Editing a minibinder against a DUF4936 family protein

The target is a DUF4936 family protein from Undibacterium, or possibly one domain of it.

Target sequence: MDCYIYYKAPEASSRQVQVCVQRLFRYLLDHHAVMNNAPLQMPILQRRPESEHGVQTWMEVYRNIPENFAHLAQDAAIASGIIEFLVGDRRLEYFIDADGN

Starting binder sequence: QNYKVKVTGSNGKEVDVDVAIEEVEDLLPDEQFIMIEIENIFAFMFIKPGESFDVEIELPDGSIATLTIELKGDILIITDPNGKETEIPLPNQ

This is the structural model for those sequences.
């Protein structure tokens, strides 16, 4: 099961978002290994190529996440300081393997 | 330190990808922080010797390229979807 987390932030905050996500990823990598006795697969930060009215859309991509990943991800986001730069909500979407029938 | 790596997507289109090795907060002694950038798409990773990761990036035409990033000793190896390897010797740690 994969998780996509997306949110918007002002273009002027682009560098701050990147710095916060570096902290967020470090938090997740450290805490996932301790909690699950297995490393988290390397997460990826992506930014959509388009900006809308000075606002950019960011997406974090997580592969093969455990159940209850949402709690760890929210703790990491709080610890990173990213939330103060966001416009609106951090939204999570879960995806399963398309041939998982 | 910044490097340019040529990546060919599954559609055969070739693009340049910027790879940066940066110092970041809370880096472990044998760990490297790698940033990969193509236009507005970023990938961040922490990697140790002997580790290998696949990174999916979206190219400007909307196609997906999968890169394999591997650290062998002090050499970073980036493999494109066609199996082309680019070797980047890392700075002294």
């Amino acid at each position: 099961m994969d998780c996509y987390i997306y949110y918007k932030a002002p273009e002027a905050s682009s560098r701050q978002v990147q710095v916060c996500v570096q902290r967020l990823f470090r938090y997740l990598l450290d805490h996932h290994a301790v909690m699950n006795n297995a490393p988290l697969q390397m997460p990826i930060l992506q930014r959509r190529p388009e900006s809308e009215h000075g606002v950019q859309t960011w997406m974090e991509v997580y592969r093969n996440i455990p159940e209850n990943f949402a709690h760890l991800a929210q703790d990491a986001a709080i610890a990173s300081g990213i939330i103060e730069f966001l416009v609106g909500d951090r939204r999570l979407e879960y995806f399963i393997d398309a041939d998982g029938n | 330190q910044n490097y340019k790596v040529k990546v060919t997507g599954s559609n055969g289109k070739e693009v340049d990808v910027d790879v940066a090795i940066e110092e970041v907060e809370d880096l472990l002694p044998d760990e490297q922080f790698i940033m990969i950038e193509i236009e507005n798409i970023f990938a961040f990773m922490f990697i140790k010797p002997g580790e290998s990761f696949d990174v999916e990036i979206e190219l400007p035409d909307g196609s997906i390229a999968t890169l394999t990033i591997e650290l062998k000793g002090d050499i970073l190896i980036i493999t494109d979807p066609n199996g082309k390897e680019t070797e980047i010797p890392l700075p002294n740690q």

All structures and binding outcomes here are computed, not measured.

The binder's E31 forms a salt bridge with target R26, I41 packs against target Q46, and F46 lies against target R26. Do E31P, I41R and F46Q together weaken predicted binding?

Result: Yes, severely. The model finds no reliable placement for this variant, so the starting design remains the baseline. Losing a charge pair and making two hydrophobic side chains polar could each be costly, but their effects cannot be separated.

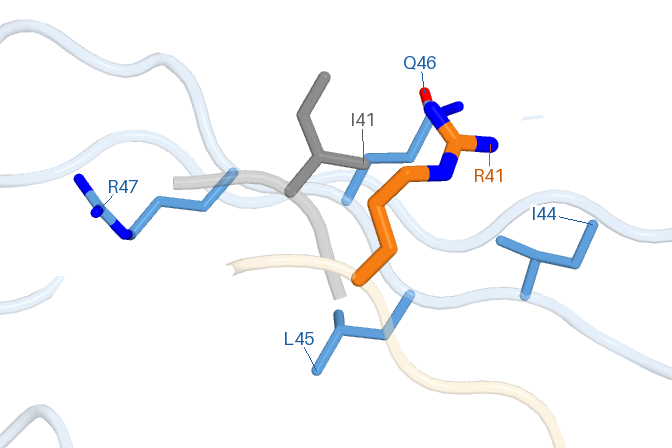
I41R beside target I44, L45, Q46 and R47, with the old side chain gray, the new one orange and target residues blue. Each close-up shows one of several predicted models, with close polar atoms joined by dashes; only those that persist from model to model count as bonds in the text.

The binder's F33, on its third strand, rests against target Q22. How does F33Q affect the computed favourability of binding?

Result: It goes down sharply, and the binding position becomes uncertain. Glutamine could in principle hydrogen bond with target Q22, but the site seems to need a nonpolar side chain, either to cover that residue or to support the binder's own packing.

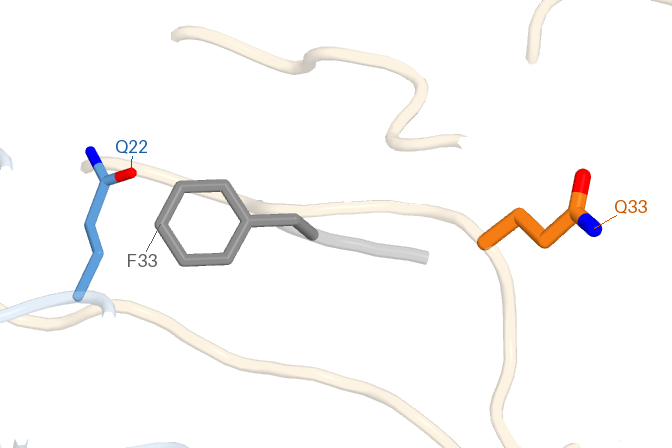
F33Q near target Q22, overlaid on the baseline pose.

What happens to predicted binding in the F33L variant, which changes the same neighbour of target Q22?

Result: It likely goes up, and F33L enters the baseline. Leucine still packs against target Q22, suggesting that a smaller hydrophobic group fits better and that the ring is dispensable. The contacts alone do not explain the gain, since binder F44, V55 and E56 lose their links to target V21, I44 and R63, respectively.

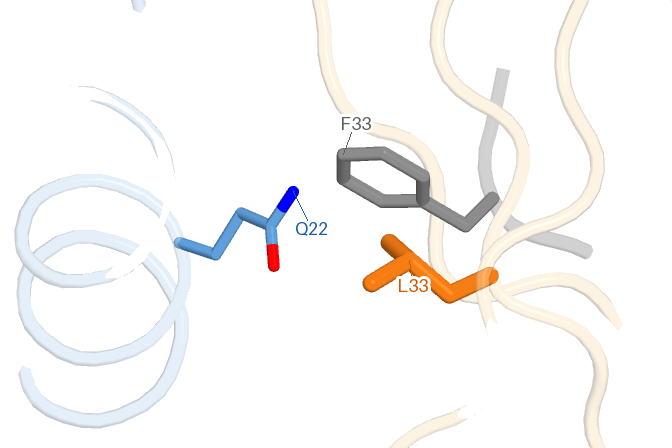
F33L beside target Q22.

Binder L33 now meets target Q22, F53 packs against target M42, and E58 has no steady partner. Could L33F, F53W and E58D weaken the modelled interaction?

Result: Yes, they likely weaken it, and the baseline stands. F33 and W53 keep the same partners, D58 grazes target Y4 and Q46, and binder E56 regains its salt bridge with target R63. However, binder F42 loses its packing on target L45, and F46 on target L29. Undoing the helpful leucine may account for some of the decline.

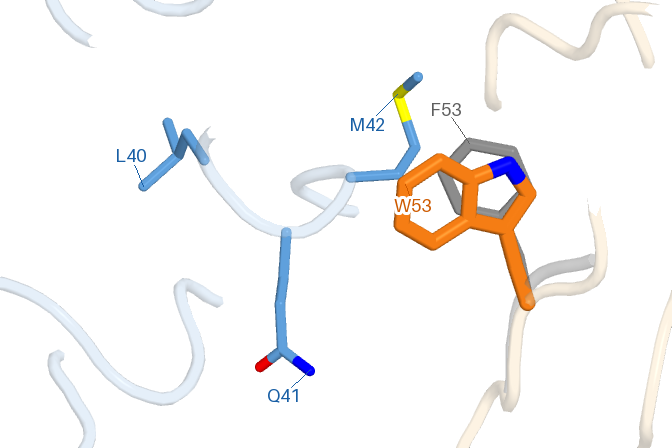
F53W near target L40, Q41 and M42, with the old binder overlaid on the new pose.

On the binder's fourth strand, F44 packs against target Q22, F25 and L45. Binder E22 only brushes target R15 and Q22, and D26 brushes target R26. Suppose E22S, D26E and F44S were present. Would this be a poorer binder in the model?

Result: Yes, a much poorer one, with no dependable pose. Serine is too small to fill the space the ring occupies between the target's helix and strand, making F44S the natural suspect, although the other edits may contribute.

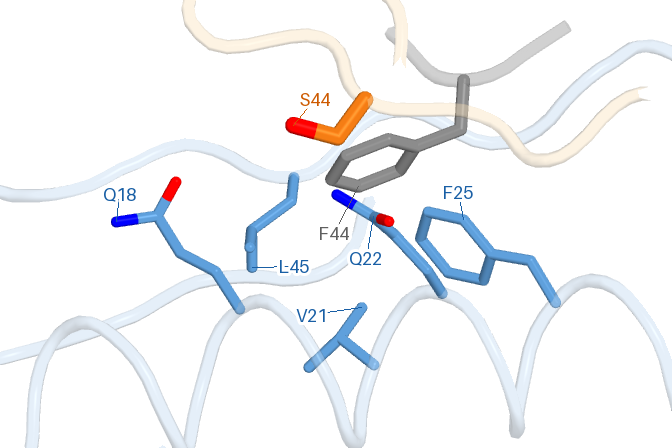
F44S among target Q18, V21, Q22, F25 and L45.

Binder V7 and M35, both on strands, and P81, in a loop, make no lasting contact with the target. Do V7A, M35K and P81Q weaken predicted binding?

Result: No, they strengthen it, and all three join the baseline. A7 and Q81 still have no steady partner, while K35 hydrogen bonds to target Q18. That bond may outweigh the lysine's proximity to the like-charged target R15 and the loss of binder F42's packing on target R47. Indirect effects of the other two edits remain possible.

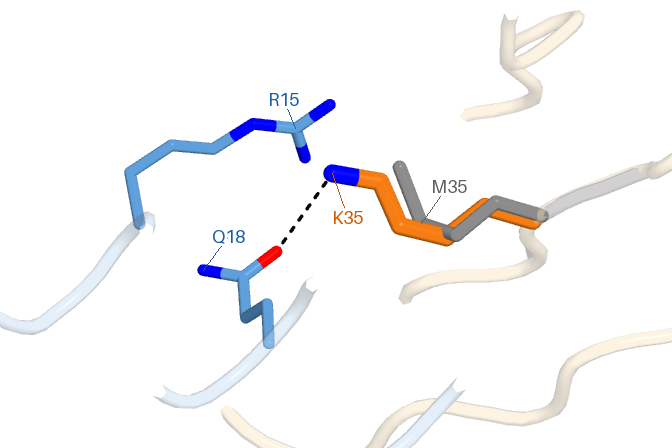
M35K beside target R15 and Q18.

The binder's loop residue N40 packs against target R47 and hydrogen bonds with it, including backbone to backbone. Binder I41 meets target Q46, and A43 lightly touches target M42 and I44. How do N40Q, I41L and A43Y affect the computed favourability of binding?

Result: It drops steeply, leaving no credible arrangement of the pair. Backbone bonding needs a close, precise approach, which a longer amide, a differently branched side chain or a bulky tyrosine could each upset.

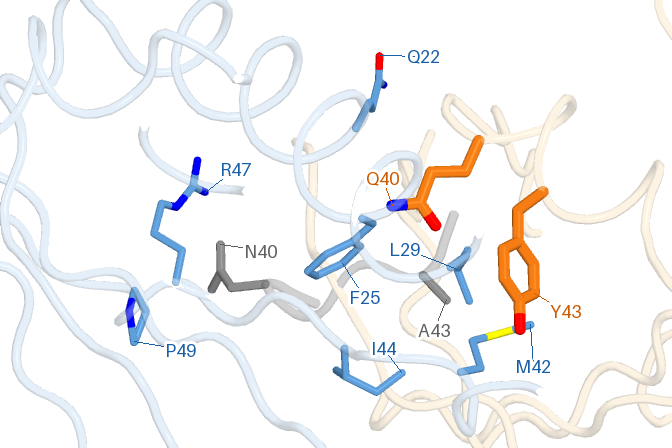
A43Y and N40Q near target F25, M42, I44, R47 and P49, overlaid on the baseline pose.

Binder F46 lies against target R26 and L29, V55 packs on target M42, and L28 skims target R26. What happens to predicted binding in the L28Y, F46R and V55A variant?

Result: It likely falls a long way, and the model cannot settle on a pose. Arginine would bring a positive charge beside target R26, and alanine would cover less of target M42. Neither explanation is tested separately.

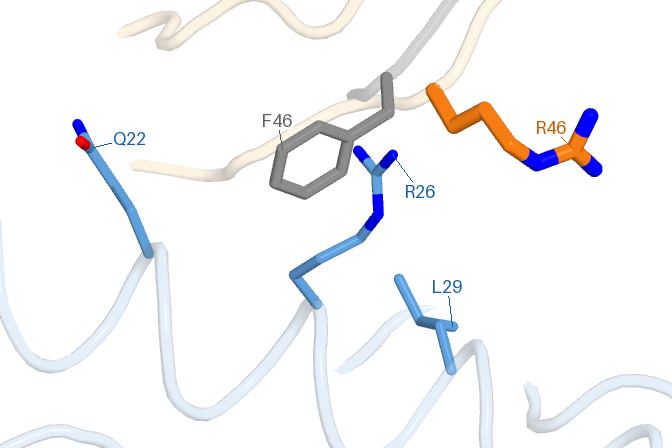
F46R near target Q22, R26 and L29, overlaid on the baseline pose.

Binder L27 and E58 make only glancing contact with target R26 and R63, respectively, while F44 sits against target Q22, F25 and L45. Could L27M, F44L and E58D weaken the modelled interaction?

Result: Yes, they likely weaken it greatly, and no trustworthy complex emerges. Each edit preserves the general chemistry of its residue, so shape and reach may matter. Leucine, for instance, lacks the broad flat face that phenylalanine offers target F25.

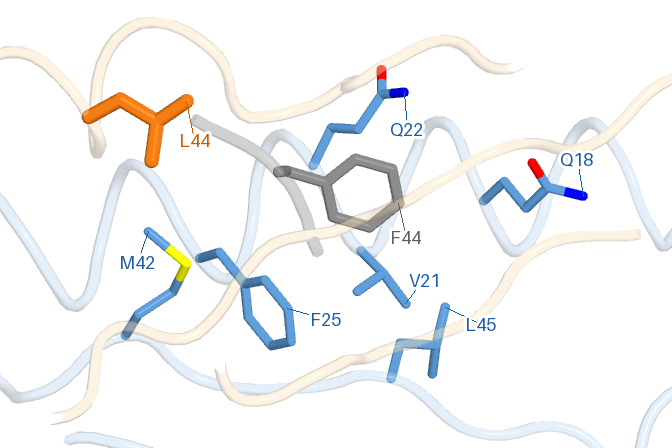
F44L among target Q18, V21, Q22, F25, M42 and L45, overlaid on the baseline pose.

On the binder's fifth strand, I57 just reaches target I44. Suppose I57F were present. Would this be a poorer binder in the model?

Result: Yes, far poorer, with its placement unresolved. So light a contact does not explain so large a loss. The ring may crowd the interface or disturb the binder's own core.

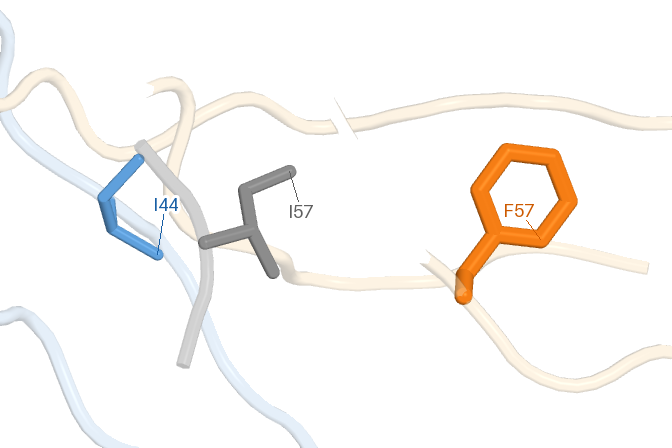
I57F near target I44, overlaid on the baseline pose.

Binder V24 grazes target Q22, F53 packs against target M42, and I57 grazes target I44. Do V24F, F53M and I57L weaken predicted binding?

Result: Yes, heavily, and the pose is again uncertain. All three positions stay hydrophobic, so a poor steric fit is a plausible cause. Position 57 has now changed in two unfavourable variants, though here the blame cannot be assigned.

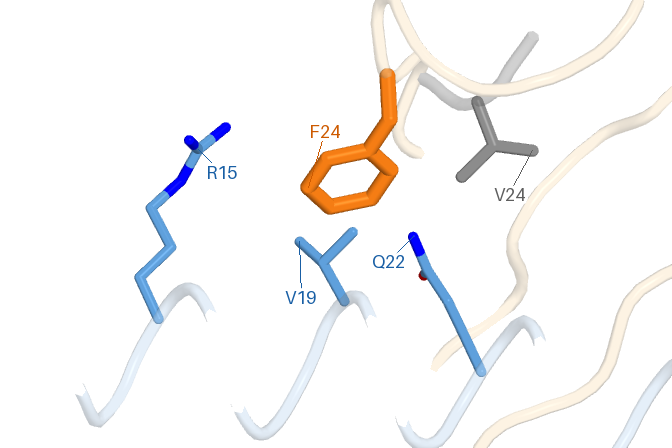
V24F near target R15, V19 and Q22.

Binder V55 rests on target M42, D54 brushes that same residue, and F44 contacts target Q22, F25 and L45. How do F44L, D54E and V55L affect the computed favourability of binding?

Result: It goes far down, with no convincing docked structure. F44L has now accompanied a large loss with two different sets of partners. That suggests hydrophobicity alone is insufficient at position 44, though the leucine is never tested by itself.

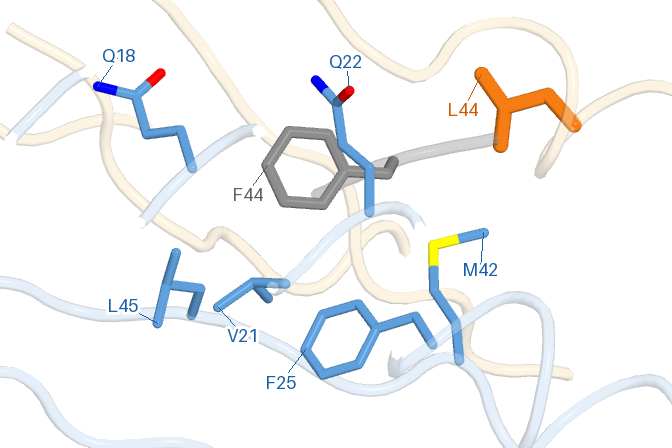
F44L among target Q18, V21, Q22, F25, M42 and L45, overlaid on the baseline pose.

In the current baseline, binder E22 forms a salt bridge with target R15. N40 hydrogen bonds to target R47, and A43 skims target M42 and I44. What happens to predicted binding in the E22S, N40D and A43P variant?

Result: It likely drops sharply, and the model cannot place the binder reliably. Aspartate might seem a good partner for target R47, but serine gives up a charge pair, and proline, lacking a backbone NH, may distort the strand that lies along the target.

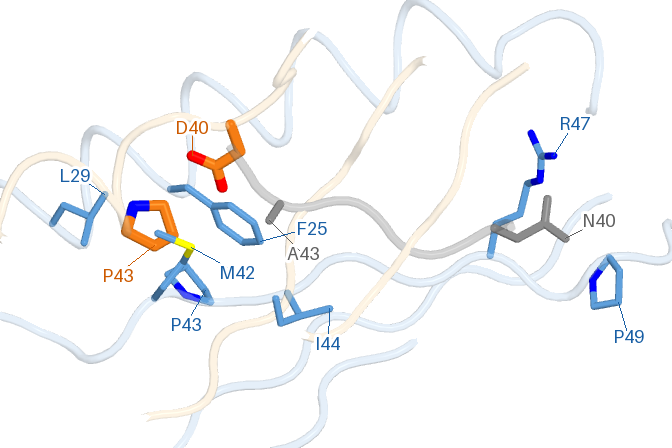
N40D and A43P near target M42, P43, I44, R47 and P49, overlaid on the baseline pose.

Binder F46 covers target R26 and L29, while T68 and T86 sit on strands with no steady target contact. Could F46W, T68K and T86S weaken the modelled interaction?

Result: Yes, they likely weaken it a great deal, and no firm pose remains. The larger ring is the leading suspect because it alone replaces a contact residue, but the threonine edits could act through the fold.

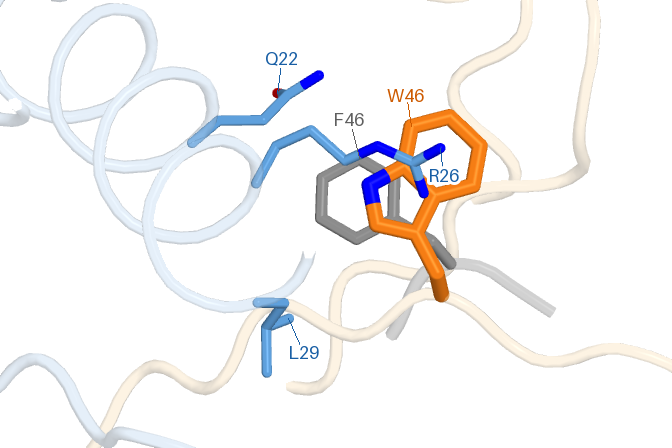
F46W near target Q22, R26 and L29.

Binder D26 lightly touches target R26, K35 hydrogen bonds to target Q18 near R15, and N40 bonds to target R47. Suppose D26L, K35R and N40G were present. Would this be a poorer binder in the model?

Result: Yes, a much poorer one, without a well-defined position. Glycine can still make backbone bonds, but it removes the side chain and may loosen the loop. Losing an acid near target R26, or placing a bulkier cation near target R15, could also hurt.

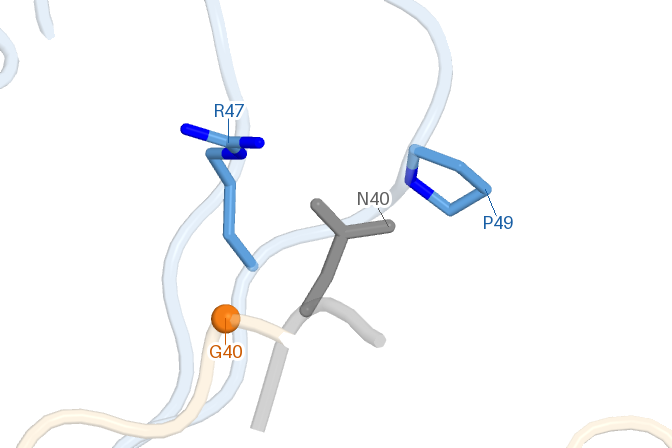
N40G near target R47 and P49, overlaid on the baseline pose.

Does F46W by itself, replacing the binder ring that lies against target R26 and L29, weaken predicted binding?

Result: Yes, drastically, and the complex is again unresolved. Tryptophan is therefore enough to produce such a loss without the threonine edits. It is probably too bulky for this spot on the target's helix.

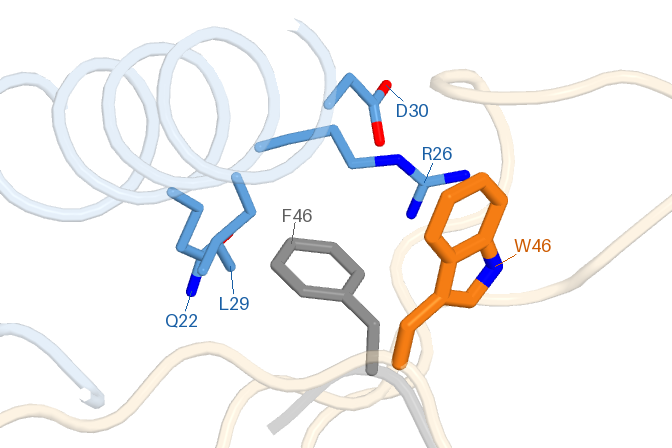
F46W near target Q22, R26, L29 and D30, overlaid on the baseline pose.

How does F44S alone, at the binder position that packs against target Q22, F25 and L45, affect the computed favourability of binding?

Result: It goes down greatly, and the binder shifts. S44 makes a backbone hydrogen bond with target L45, binder F46 moves onto target Q22 and F25, and binder K48 approaches the like-charged target R26. Binder E22 and K35 leave target R15, and N40 loses its backbone bond to target R47. The ring at 44 thus appears to hold the interface in register.

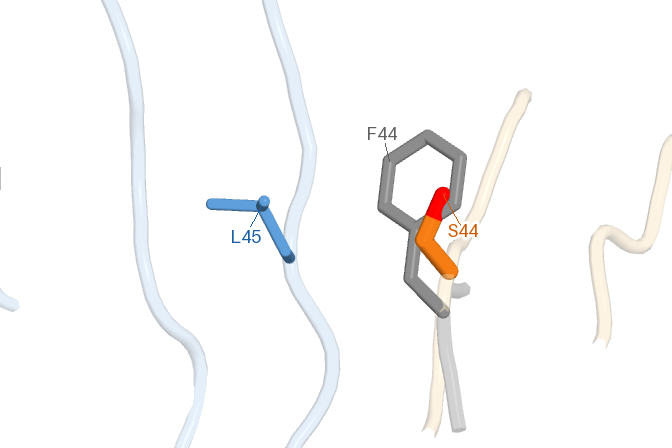
F44S beside target L45, with the old binder overlaid on the new pose.

Binder F46 packs against target R26 and L29, F53 packs against target M42, and T86 has no steady partner. What happens to predicted binding in the F46P, F53K and T86S variant?

Result: It likely goes up, and all three edits are carried forward. P46 keeps both contacts, K53 only grazes target M42, and S86 still has no partner. Elsewhere, binder V24 packs on target Q22 and E58 forms a salt bridge with target R63. A compact, nonpolar proline may let the binder settle more snugly, but no edit can be credited alone.

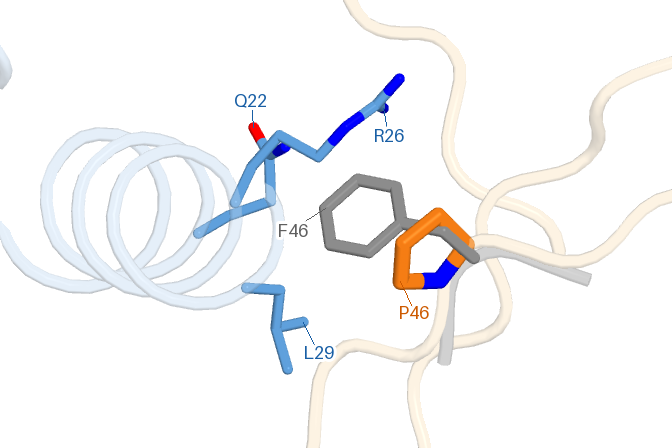
F46P beside target Q22, R26 and L29.

Binder E22 pairs with target R15, L27 brushes target R26, and F44 now packs against target Q18, Q22, F25 and L45. Could E22D, L27F and F44Y weaken the modelled interaction?

Result: Yes, they likely weaken it greatly. D22 gives up the salt bridge and instead packs on and hydrogen bonds to target Q22, while F27 has no steady contact. Y44 hydrogen bonds to target Q18 and packs against target V21, Q22, F25 and L45. The shorter acid's lost reach, or the cost of burying a hydroxyl, may outweigh these new contacts.

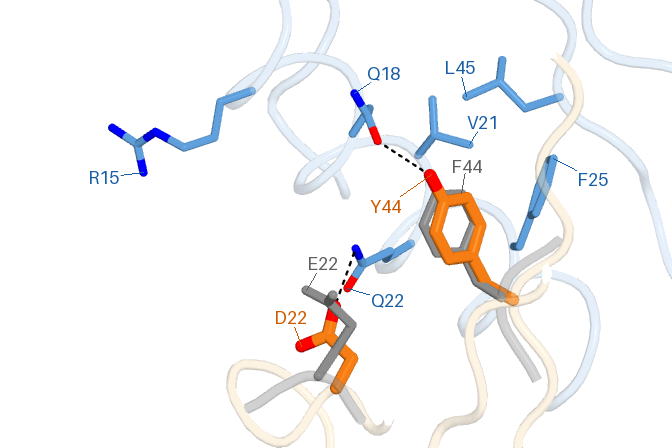
F44Y and E22D among target R15, Q18, V21, Q22, F25 and L45.

The best design overall carries V7A, F33L, M35K, F46P, F53K, P81Q and T86S. It is predicted to bind far better than the start, with a confidently modelled interface.

Final binder sequence: QNYKVKATGSNGKEVDVDVAIEEVEDLLPDEQLIKIEIENIFAFMPIKPGESKDVEIELPDGSIATLTIELKGDILIITDQNGKESEIPLPNQ

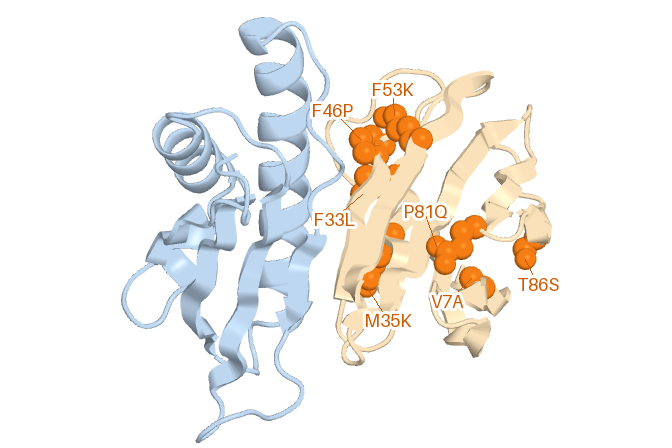
The final complex, with the target pale blue, the binder pale orange and side chains that differ from the start as orange spheres.

What does this target want from a binder? The predictions favor a largely hydrophobic strand laid along target M42 to R47, with backbone hydrogen bonds from binder N40 to target R47 and from binder F42 to target L45. Binder I41 packs on target I44 and Q46, F42 reaches target Q18 and W58, and M45 and V55 cover target M42. Phenylalanine at binder position 44, against target Q18, Q22, F25 and L45, looks central, since every variant replacing it fares far worse.

Along the target's helix, the predictions favor modest nonpolar side chains: binder L33 and V24 against target Q22, and P46 against target R26 and L29. Polar contacts complete the modelled interface, with binder E22, E31 and E58 pairing with target R15, R26 and R63, respectively, and binder K35 bonding to target Q18. Binder position 53 need not be aromatic.

The clearest things to avoid, each computed as a single edit, are glutamine at binder position 33, serine at 44, tryptophan at 46 and phenylalanine at 57. Changes to binder N40, I41 and A43 also call for caution, although the evidence against them comes only from combined edits.